# A minibinder for the CRISPR protein Cmr5

Our target was Cmr5 from the Thermococcaceae, a protein associated with the type III-B CRISPR/RAMP module. The site was a largely helical surface, where aromatic side chains lay among charged and polar ones. Everything you will hear about structures and outcomes was predicted by computer, and none of it was measured.

The target sequence: MDIKTLDQERAEFAYRSVLEVANLSVKDSKGNDRGSEVGSKYRSYVKSAPVLILTNGLGQALAFYRSKIKPEANIVGPNENTDNQNNSVLYTKLPEWIIKMMTETKTDKTPKFSADRLAYAYLYKHIAEWLGERGLTDGKDPLKAYTEKNALNAVLLTEETIAFLNWLRRFADAMLEEDKESGEGA

The starting binder, 68 residues long: SLIEELYKTVENVDPKDKKAVAAAKVLKEFYESDKDGNVTDEEIEAFQDATVVIYVYMLKLEKKKKKN

The two are predicted to dock like this:
């Protein structure tokens, strides 16, 4: 595969990824559709991701995203050492799991809707899917794959992630709205 | 594939959409040119911007077909 063909594959995959977020429709407990808000936060996080990776390294960036998706508990998924009694959720399916938790269970214990959590989950999902498509993660969670690699292979993972994020950022800028909620309630 | 659809779209852009026409021209020139090692950062950026414009153009066409 020459460089032009691979870069075109990155672009197509990035377009499909952003389109998934652009088409997102998810309602909070009040019945308000929050998909556009998730998209705006995703746009913001994609925009800052390359700098985060270049300044802190890919491992720290991935760990940060995982902490935002589930800050007080480990992420449950088949790529981790999880109990298989309850059908583990792949990191690539984590956004759907979060939506289900926030929208389908109506109890006092129903988690409050979080556009931030969903936006980080979609970003992590798209990075994981692309690196998996490239065969760079051996079917593992990208953070686990990164920590198990020697220094050369960790650089290769990092370079591929940045190349993908460059396309993801460009499509996010073109297809998703800027986050205007930062001025709310201050 | 979407890549094949993108190339067909590049050849058949609405001439009234000046952004799409300019982007199609950039992609045609980049694709037809076998530039060995003489691609500037500006040319790469223009190619990437034009690619995004055409994908967005395709999305707009798809949405118009659903409305009509």
């Amino acid at each position: 595969m020459d460089i032009k063909t691979l870069d075109q594959e990155r672009a197509e995959f990035a377009y499909r990824s952003v389109l998934e977020v652009a088409n997102l429709s998810v309602k909070d407990s009040k019945g308000n559709d929050r998909g556009s808000e998730v998209g705006s936060k995703y746009r913001s996080y994609v925009k800052s991701a390359p700098v985060l990776i270049l300044t802190n390294g890919l491992g720290q960036a991935l760990a940060f995203y995982r902490s935002k998706i589930k800050p007080e508990a480990n992420i449950v998924g088949p790529n981790e050492n999880t109990d298989n009694q309850n059908n583990s959720v792949l990191y690539t399916k984590l956004p759907e799991w979060i939506i289900k938790m926030m929208t389908e269970t109506k109890t006092d214990k129903t988690p409050k809707f979080s556009a931030d959590r969903l936006a980080y989950a979609y970003l992590y999902k798209h990075i994981a899917e692309w690196l998996g498509e490239r065969g760079l993660t051996d079917g593992k969670d990208p953070l686990k794959a990164y920590t198990e690699k020697n220094a050369l292979n960790a650089v290769l993972l990092t370079e591929e992630t940045i190349a993908f994020l460059n396309w993801l950022r460009r499509f996010a800028d073109a297809m998703l709205e800027e986050d205007k909620e930062s001025g709310e309630g201050a | 594939s979407l890549i094949e659809e993108l190339y067909k779209t590049v050849e058949n852009v609405d001439p009234k959409d000046k952004k799409a026409v300019a982007a199609a021209k950039v992609l045609k020139e980049f694709y037809e040119s076998d530039k060995d090692g003489n691609v500037t950062d500006e040319e790469i950026e223009a190619f990437q911007d034009a690619t995004v414009v055409i994908y967005v153009y395709m999305l707009k066409l798809e949405k118009k077909k659903k409305k009509n």

In the starting model, the binder's first helix met the target's Gln8, Glu12, Tyr15 and Arg16. Its third helix ran across the target's Asn166, Trp167, Arg170 and Phe171, and on to Tyr15 and Leu19. A script chose the swaps, and each variant was built on and compared with the best design so far, which I'll call the template.

## Along the third helix

Let's talk about L59I, which was predicted to hurt binding badly. The binder's Leu59 had rested against the target's Leu19, and with isoleucine there the complex could not be modelled reliably. Isoleucine is just as hydrophobic, but it branches closer to the backbone, so it may have fitted this spot or this helix less well. Leucine stayed.

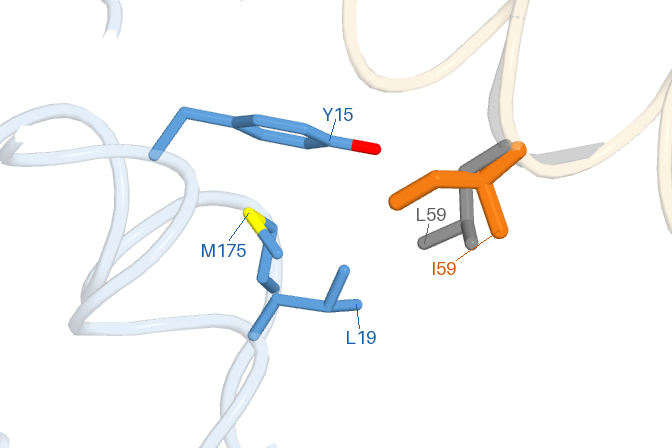
L59I beside the target's Tyr15, Leu19 and Met175, with the old side chain gray, the new one orange and target residues blue, as in all the close-ups. In every panel, a dashed line is a polar contact in that particular model; the text counts only contacts that most of the models share.

With Q48M, the model expected the target to be held more tightly. The binder's Gln48 had hydrogen-bonded to the target's Asn166 and Arg170 while leaning on Trp167 and Arg170. Methionine gave up the hydrogen bonds but lay against all of these residues, and the binder's Phe30 picked up a contact with the target's Lys4. My reading is that a flexible, nonpolar chain suited the tryptophan ring and the arginine's hydrocarbon stem better than an amide did. This variant became the template.

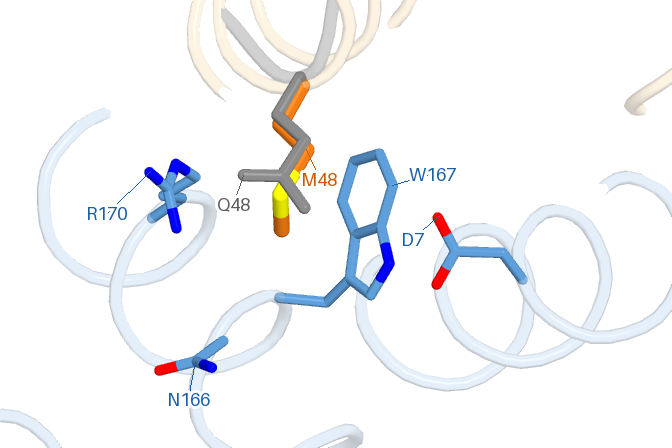
Q48M among the target's Asp7, Asn166, Trp167 and Arg170.

The D41K variant was set against that template, and its predicted binding was far inferior. The binder's Asp41 had made no lasting contact with the target, yet the lysine variant had no dependable bound arrangement, so the contacts don't explain the loss. Reversing the charge might have disturbed the binder's own helix. We kept aspartate.

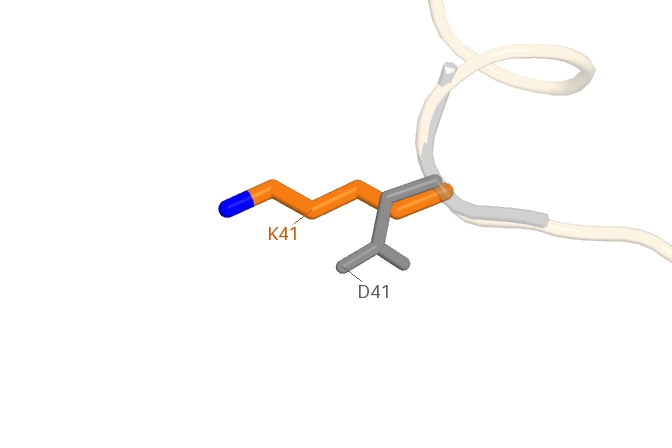
D41K, laid onto the earlier design's pose, with no target residue near enough to draw.

For F47M, the predicted outcome was a gain of affinity. The binder's Phe47 had sat against the target's Trp167, and methionine kept that partner, while the contact between binder Phe30 and target Lys4 disappeared. Nothing new formed to account for the gain, though a pliable side chain may have settled against the tryptophan more easily than a rigid ring. The template now carried both methionines.

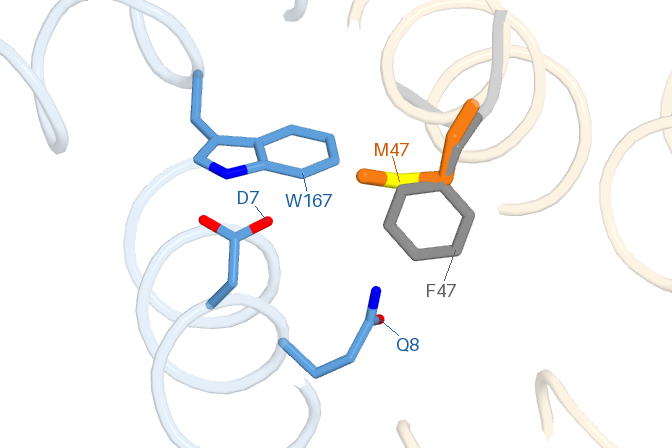
F47M near the target's Asp7, Gln8 and Trp167.

Looking at E45S+Y55K+L59M, the computed verdict on binding was strongly unfavorable. The binder's Glu45 had only grazed the target's Arg170, and serine hydrogen-bonded to it. Lys55 kept the tyrosine's contacts with the target's Tyr15 and Phe171 and added a salt bridge to Glu12. Met59 touched the target's Tyr15 in place of Leu19, and the binder's Leu2 lost its hold on Tyr15.

Perhaps the new polar bonds could not make up for disturbed packing around Tyr15 and Leu19. Because the swaps came together, we can't assign the loss to any one of them, and none was kept.

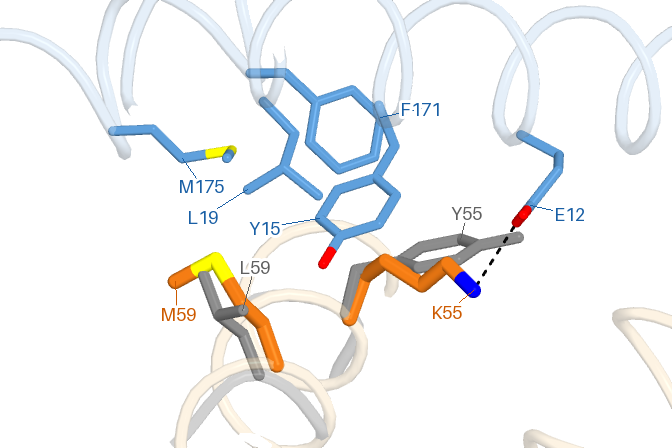
The Y55K and L59M swaps with the target's Glu12, Tyr15, Leu19, Phe171 and Met175.

When the binder underwent L59P, its complex was predicted to form much less readily. The contact with the target's Leu19 was gone, and proline merely brushed Tyr15. Proline is short and lacks the backbone hydrogen that a helix uses for bonding, so it probably cost both reach and helical regularity. Leucine stayed again.

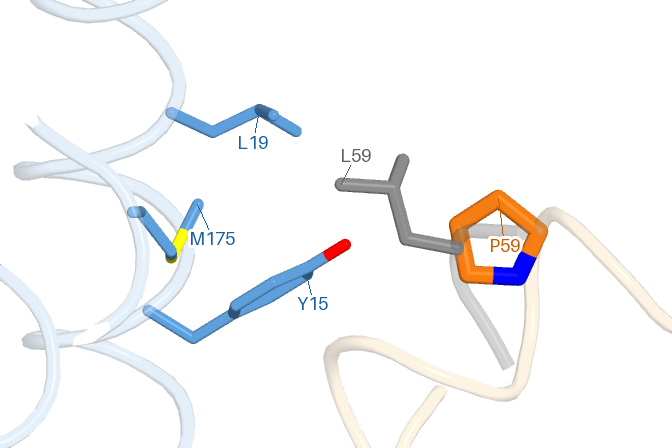
L59P near the target's Tyr15, Leu19 and Met175.

## The first helix and the far end of the chain

Now let's take Y7F, which left predicted binding about the same. The binder's Tyr7 had hydrogen-bonded to the target's Gln8 in the starting model, but in this template it only skimmed that residue, as did phenylalanine. The binder's Ile3 also gained a contact with the target's Glu9. The hydroxyl apparently contributed little here, and the template was unchanged.

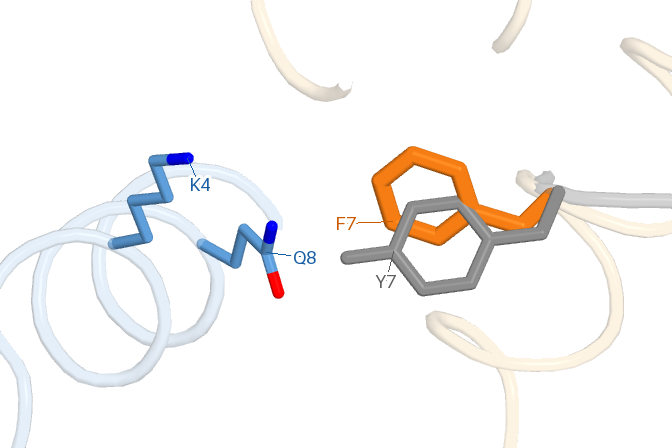
Y7F beside the target's Lys4 and Gln8.

With K67A, the target was expected to be held about equally tightly. This position lay at the end of the binder's third helix, where neither lysine nor alanine engaged the target. That probably explains why the charge was dispensable, and the swap was not carried forward.

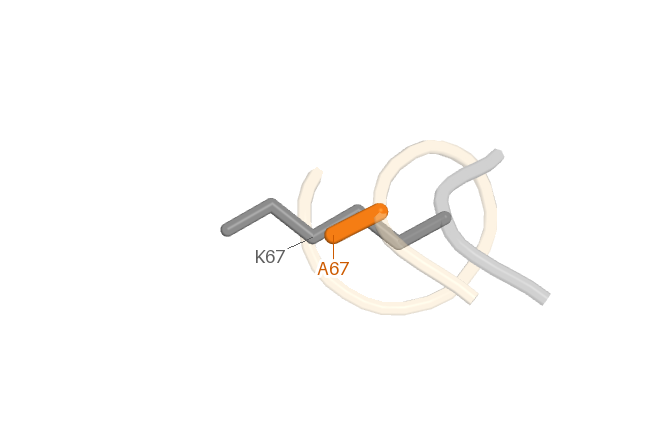
K67A, with no target residue within drawing range.

## Position 55 and the surrounding helices

Set against the template, Y55R proved far inferior in predicted binding. The binder's Tyr55 had nestled against the target's Tyr15 and Phe171, and with arginine no trustworthy complex emerged. I would infer that a long, charged side chain was a poor substitute for a ring in this aromatic neighborhood, even with the target's acidic Glu12 nearby. Tyrosine was retained.

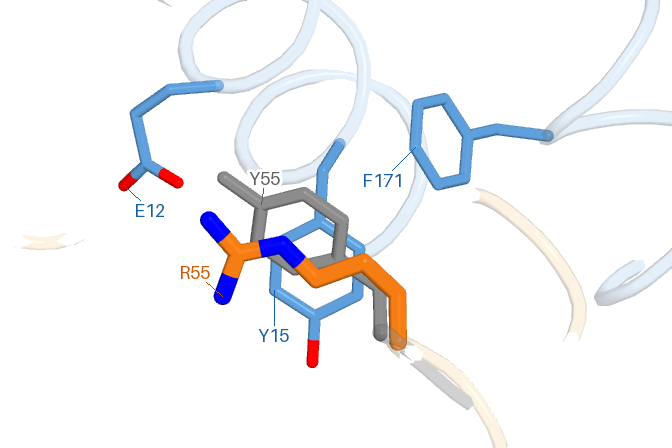
Y55R with the target's Glu12, Tyr15 and Phe171.

For D34Q, the prediction was essentially no change in affinity. Neither the aspartate nor the glutamine, on the binder's second helix, kept in touch with the target. Removing this negative charge alone seemed to matter little, so the template stood.

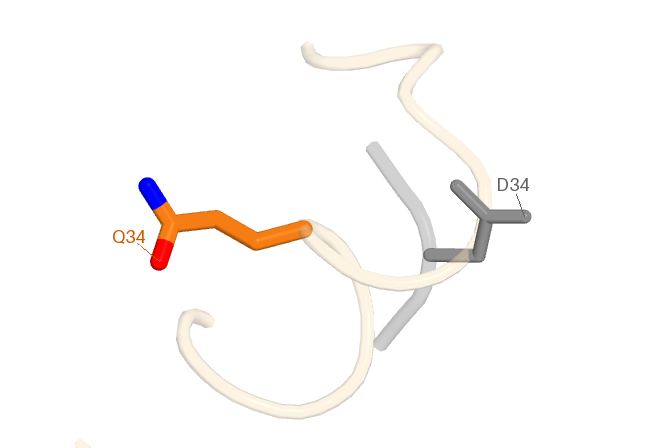
D34Q, with no target residue close enough to show.

Looking at K64E, the modelled verdict on binding was neutral. This swap reversed a charge late in the binder's third helix, where both side chains stayed clear of the target. Compare it with D41K and you can see that two charge reversals outside the interface need not fare alike. We kept lysine.

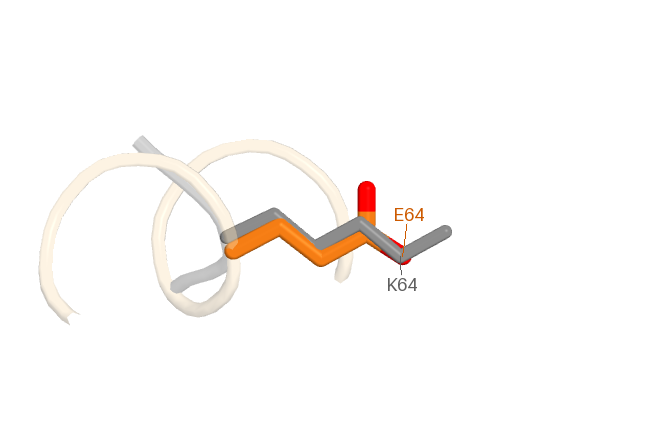
K64E, with no target residue near enough to appear.

When the binder underwent E43S, the complex was expected to form about as readily as before. Although position 43 belonged to the binder's third helix, neither glutamate nor serine settled against the target. There was no contact to lose and none was gained, and glutamate remained.

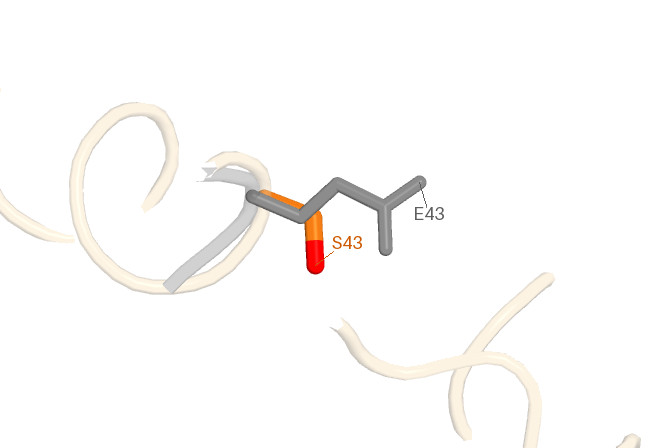
E43S, with no target residue in drawing distance.

Let's turn to Y31W, which made no real difference to predicted binding. Tyr31, on the binder's second helix, had only a glancing contact with the target's Gln8, and tryptophan did no more. The larger ring seemed to find no extra surface to cover, and it was not adopted.

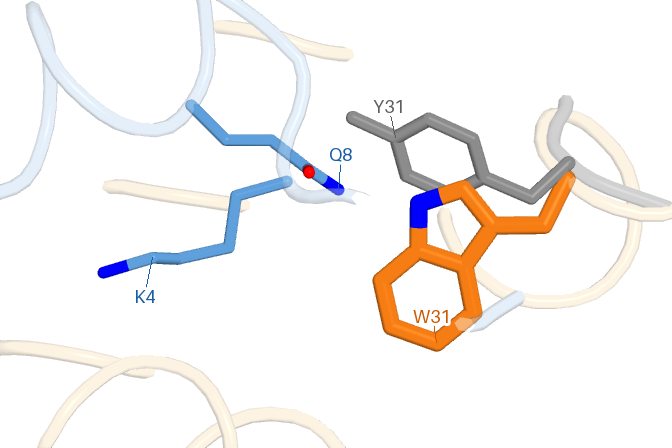
Y31W near the target's Lys4 and Gln8.

With Y55W, the model expected the target to be held far more weakly. Tryptophan preserved the tyrosine's contacts with the target's Tyr15 and Phe171 and reached Ala11 and Glu12 as well, while the binder's Glu45 formed a salt bridge to the target's Arg170. So the added contacts were no guide to the outcome. Taken with the arginine result, this suggests that the position needed tyrosine's particular size and shape as well as its aromatic character. Tyrosine stayed.

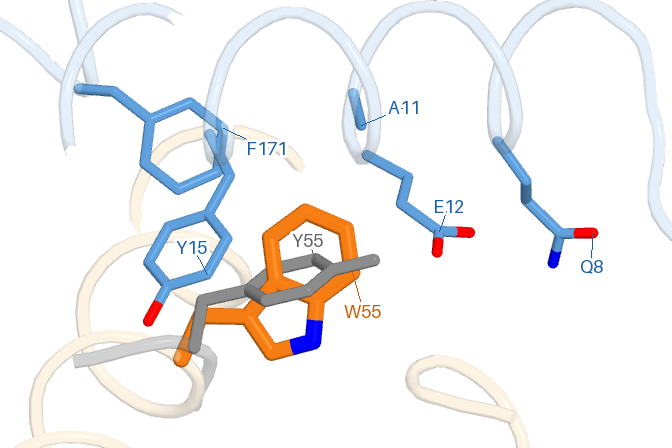
Y55W among the target's Gln8, Ala11, Glu12, Tyr15 and Phe171.

## The first and second helices

The L6H+D34Q+D36K variant was set against the template, and its predicted binding was superior. Position 6 lay on the binder's first helix and the others on its second, and none held a contact with the target before or after. The binder's Ile3 gained a contact with the target's Glu9, but it had done so in Y7F without benefit, so the contacts leave this gain unexplained.

Since D34Q alone had been neutral, the effect presumably involved L6H, D36K or the combination, perhaps through helix positioning or overall charge. All three swaps entered the template.

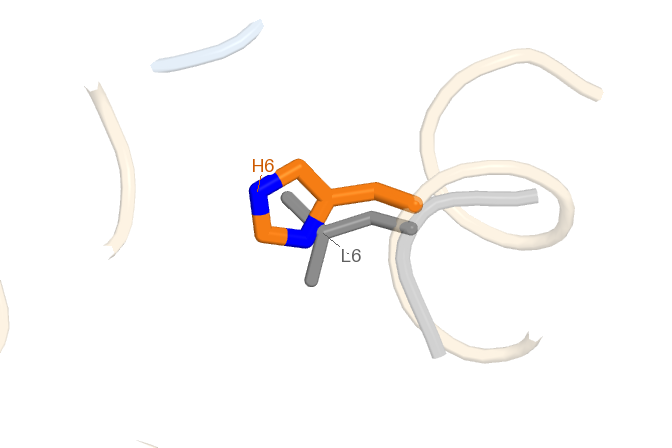
The L6H swap, with no target residue close enough to draw.

For E4Q, the predicted outcome was much the same affinity. The binder's Glu4 sat beside Ile3 in the first helix but had no persistent target partner, and glutamine found none either. Its charge appeared unimportant, and the swap was left out.

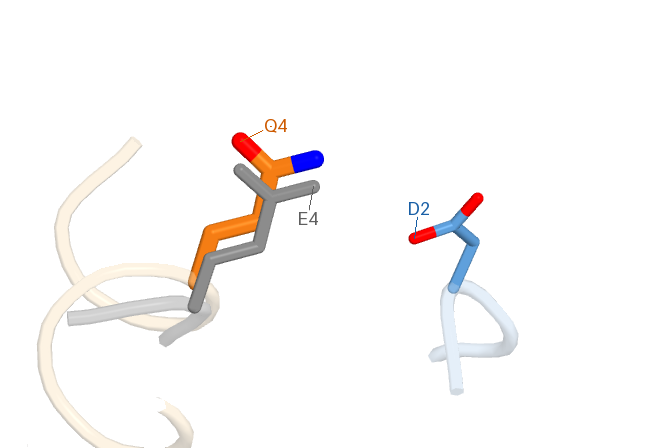
E4Q with the target's Asp2.

## The whole interface

The best design overall was the start plus L6H+D34Q+D36K+F47M+Q48M. It was predicted to bind far better than the starting binder, and its interface was modelled with confidence.

The final sequence: SLIEEHYKTVENVDPKDKKAVAAAKVLKEFYESQKKGNVTDEEIEAMMDATVVIYVYMLKLEKKKKKN

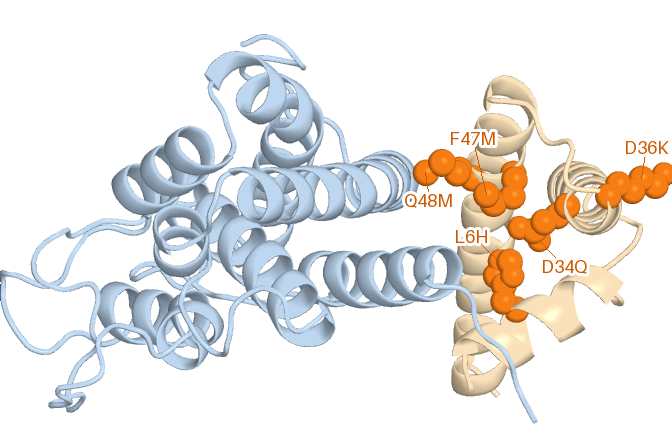
The whole final complex, with the target pale blue, the binder pale orange and the side chains that differ from the start as orange spheres.

So what did this target want? The predictions favored a largely nonpolar stripe along the binder's third helix. Flexible methionines at 47 and 48 lay against the target's Trp167, with Met48 also reaching Asn166 and Arg170. The binder's Thr51 and Val52 added small side chains against Trp167, and Val52 extended to Arg170 and Phe171. Beside them, the binder's Asp49 supplied a negative charge for the target's Arg170. Further along, the predictions favored tyrosine at 55, against the target's Glu12, Tyr15 and Phe171, and leucine at 59, against Leu19.

On the binder's first helix, the nonpolar Leu2 and Ile3 covered the target's surface from Lys4 to Tyr15. Tyr7 hydrogen-bonded to the target's Gln8 in the final model, although phenylalanine had served about as well earlier. Positions 2, 3, 49, 51 and 52 were never varied, so their roles rest on the modelled contacts alone.

The predictions argued against a positive charge or a bulkier ring at 55, isoleucine or proline at 59, and lysine at 41. They favored keeping His6, Gln34 and Lys36 as a set, and at the interface they favored a fitting side-chain shape over simply adding contacts.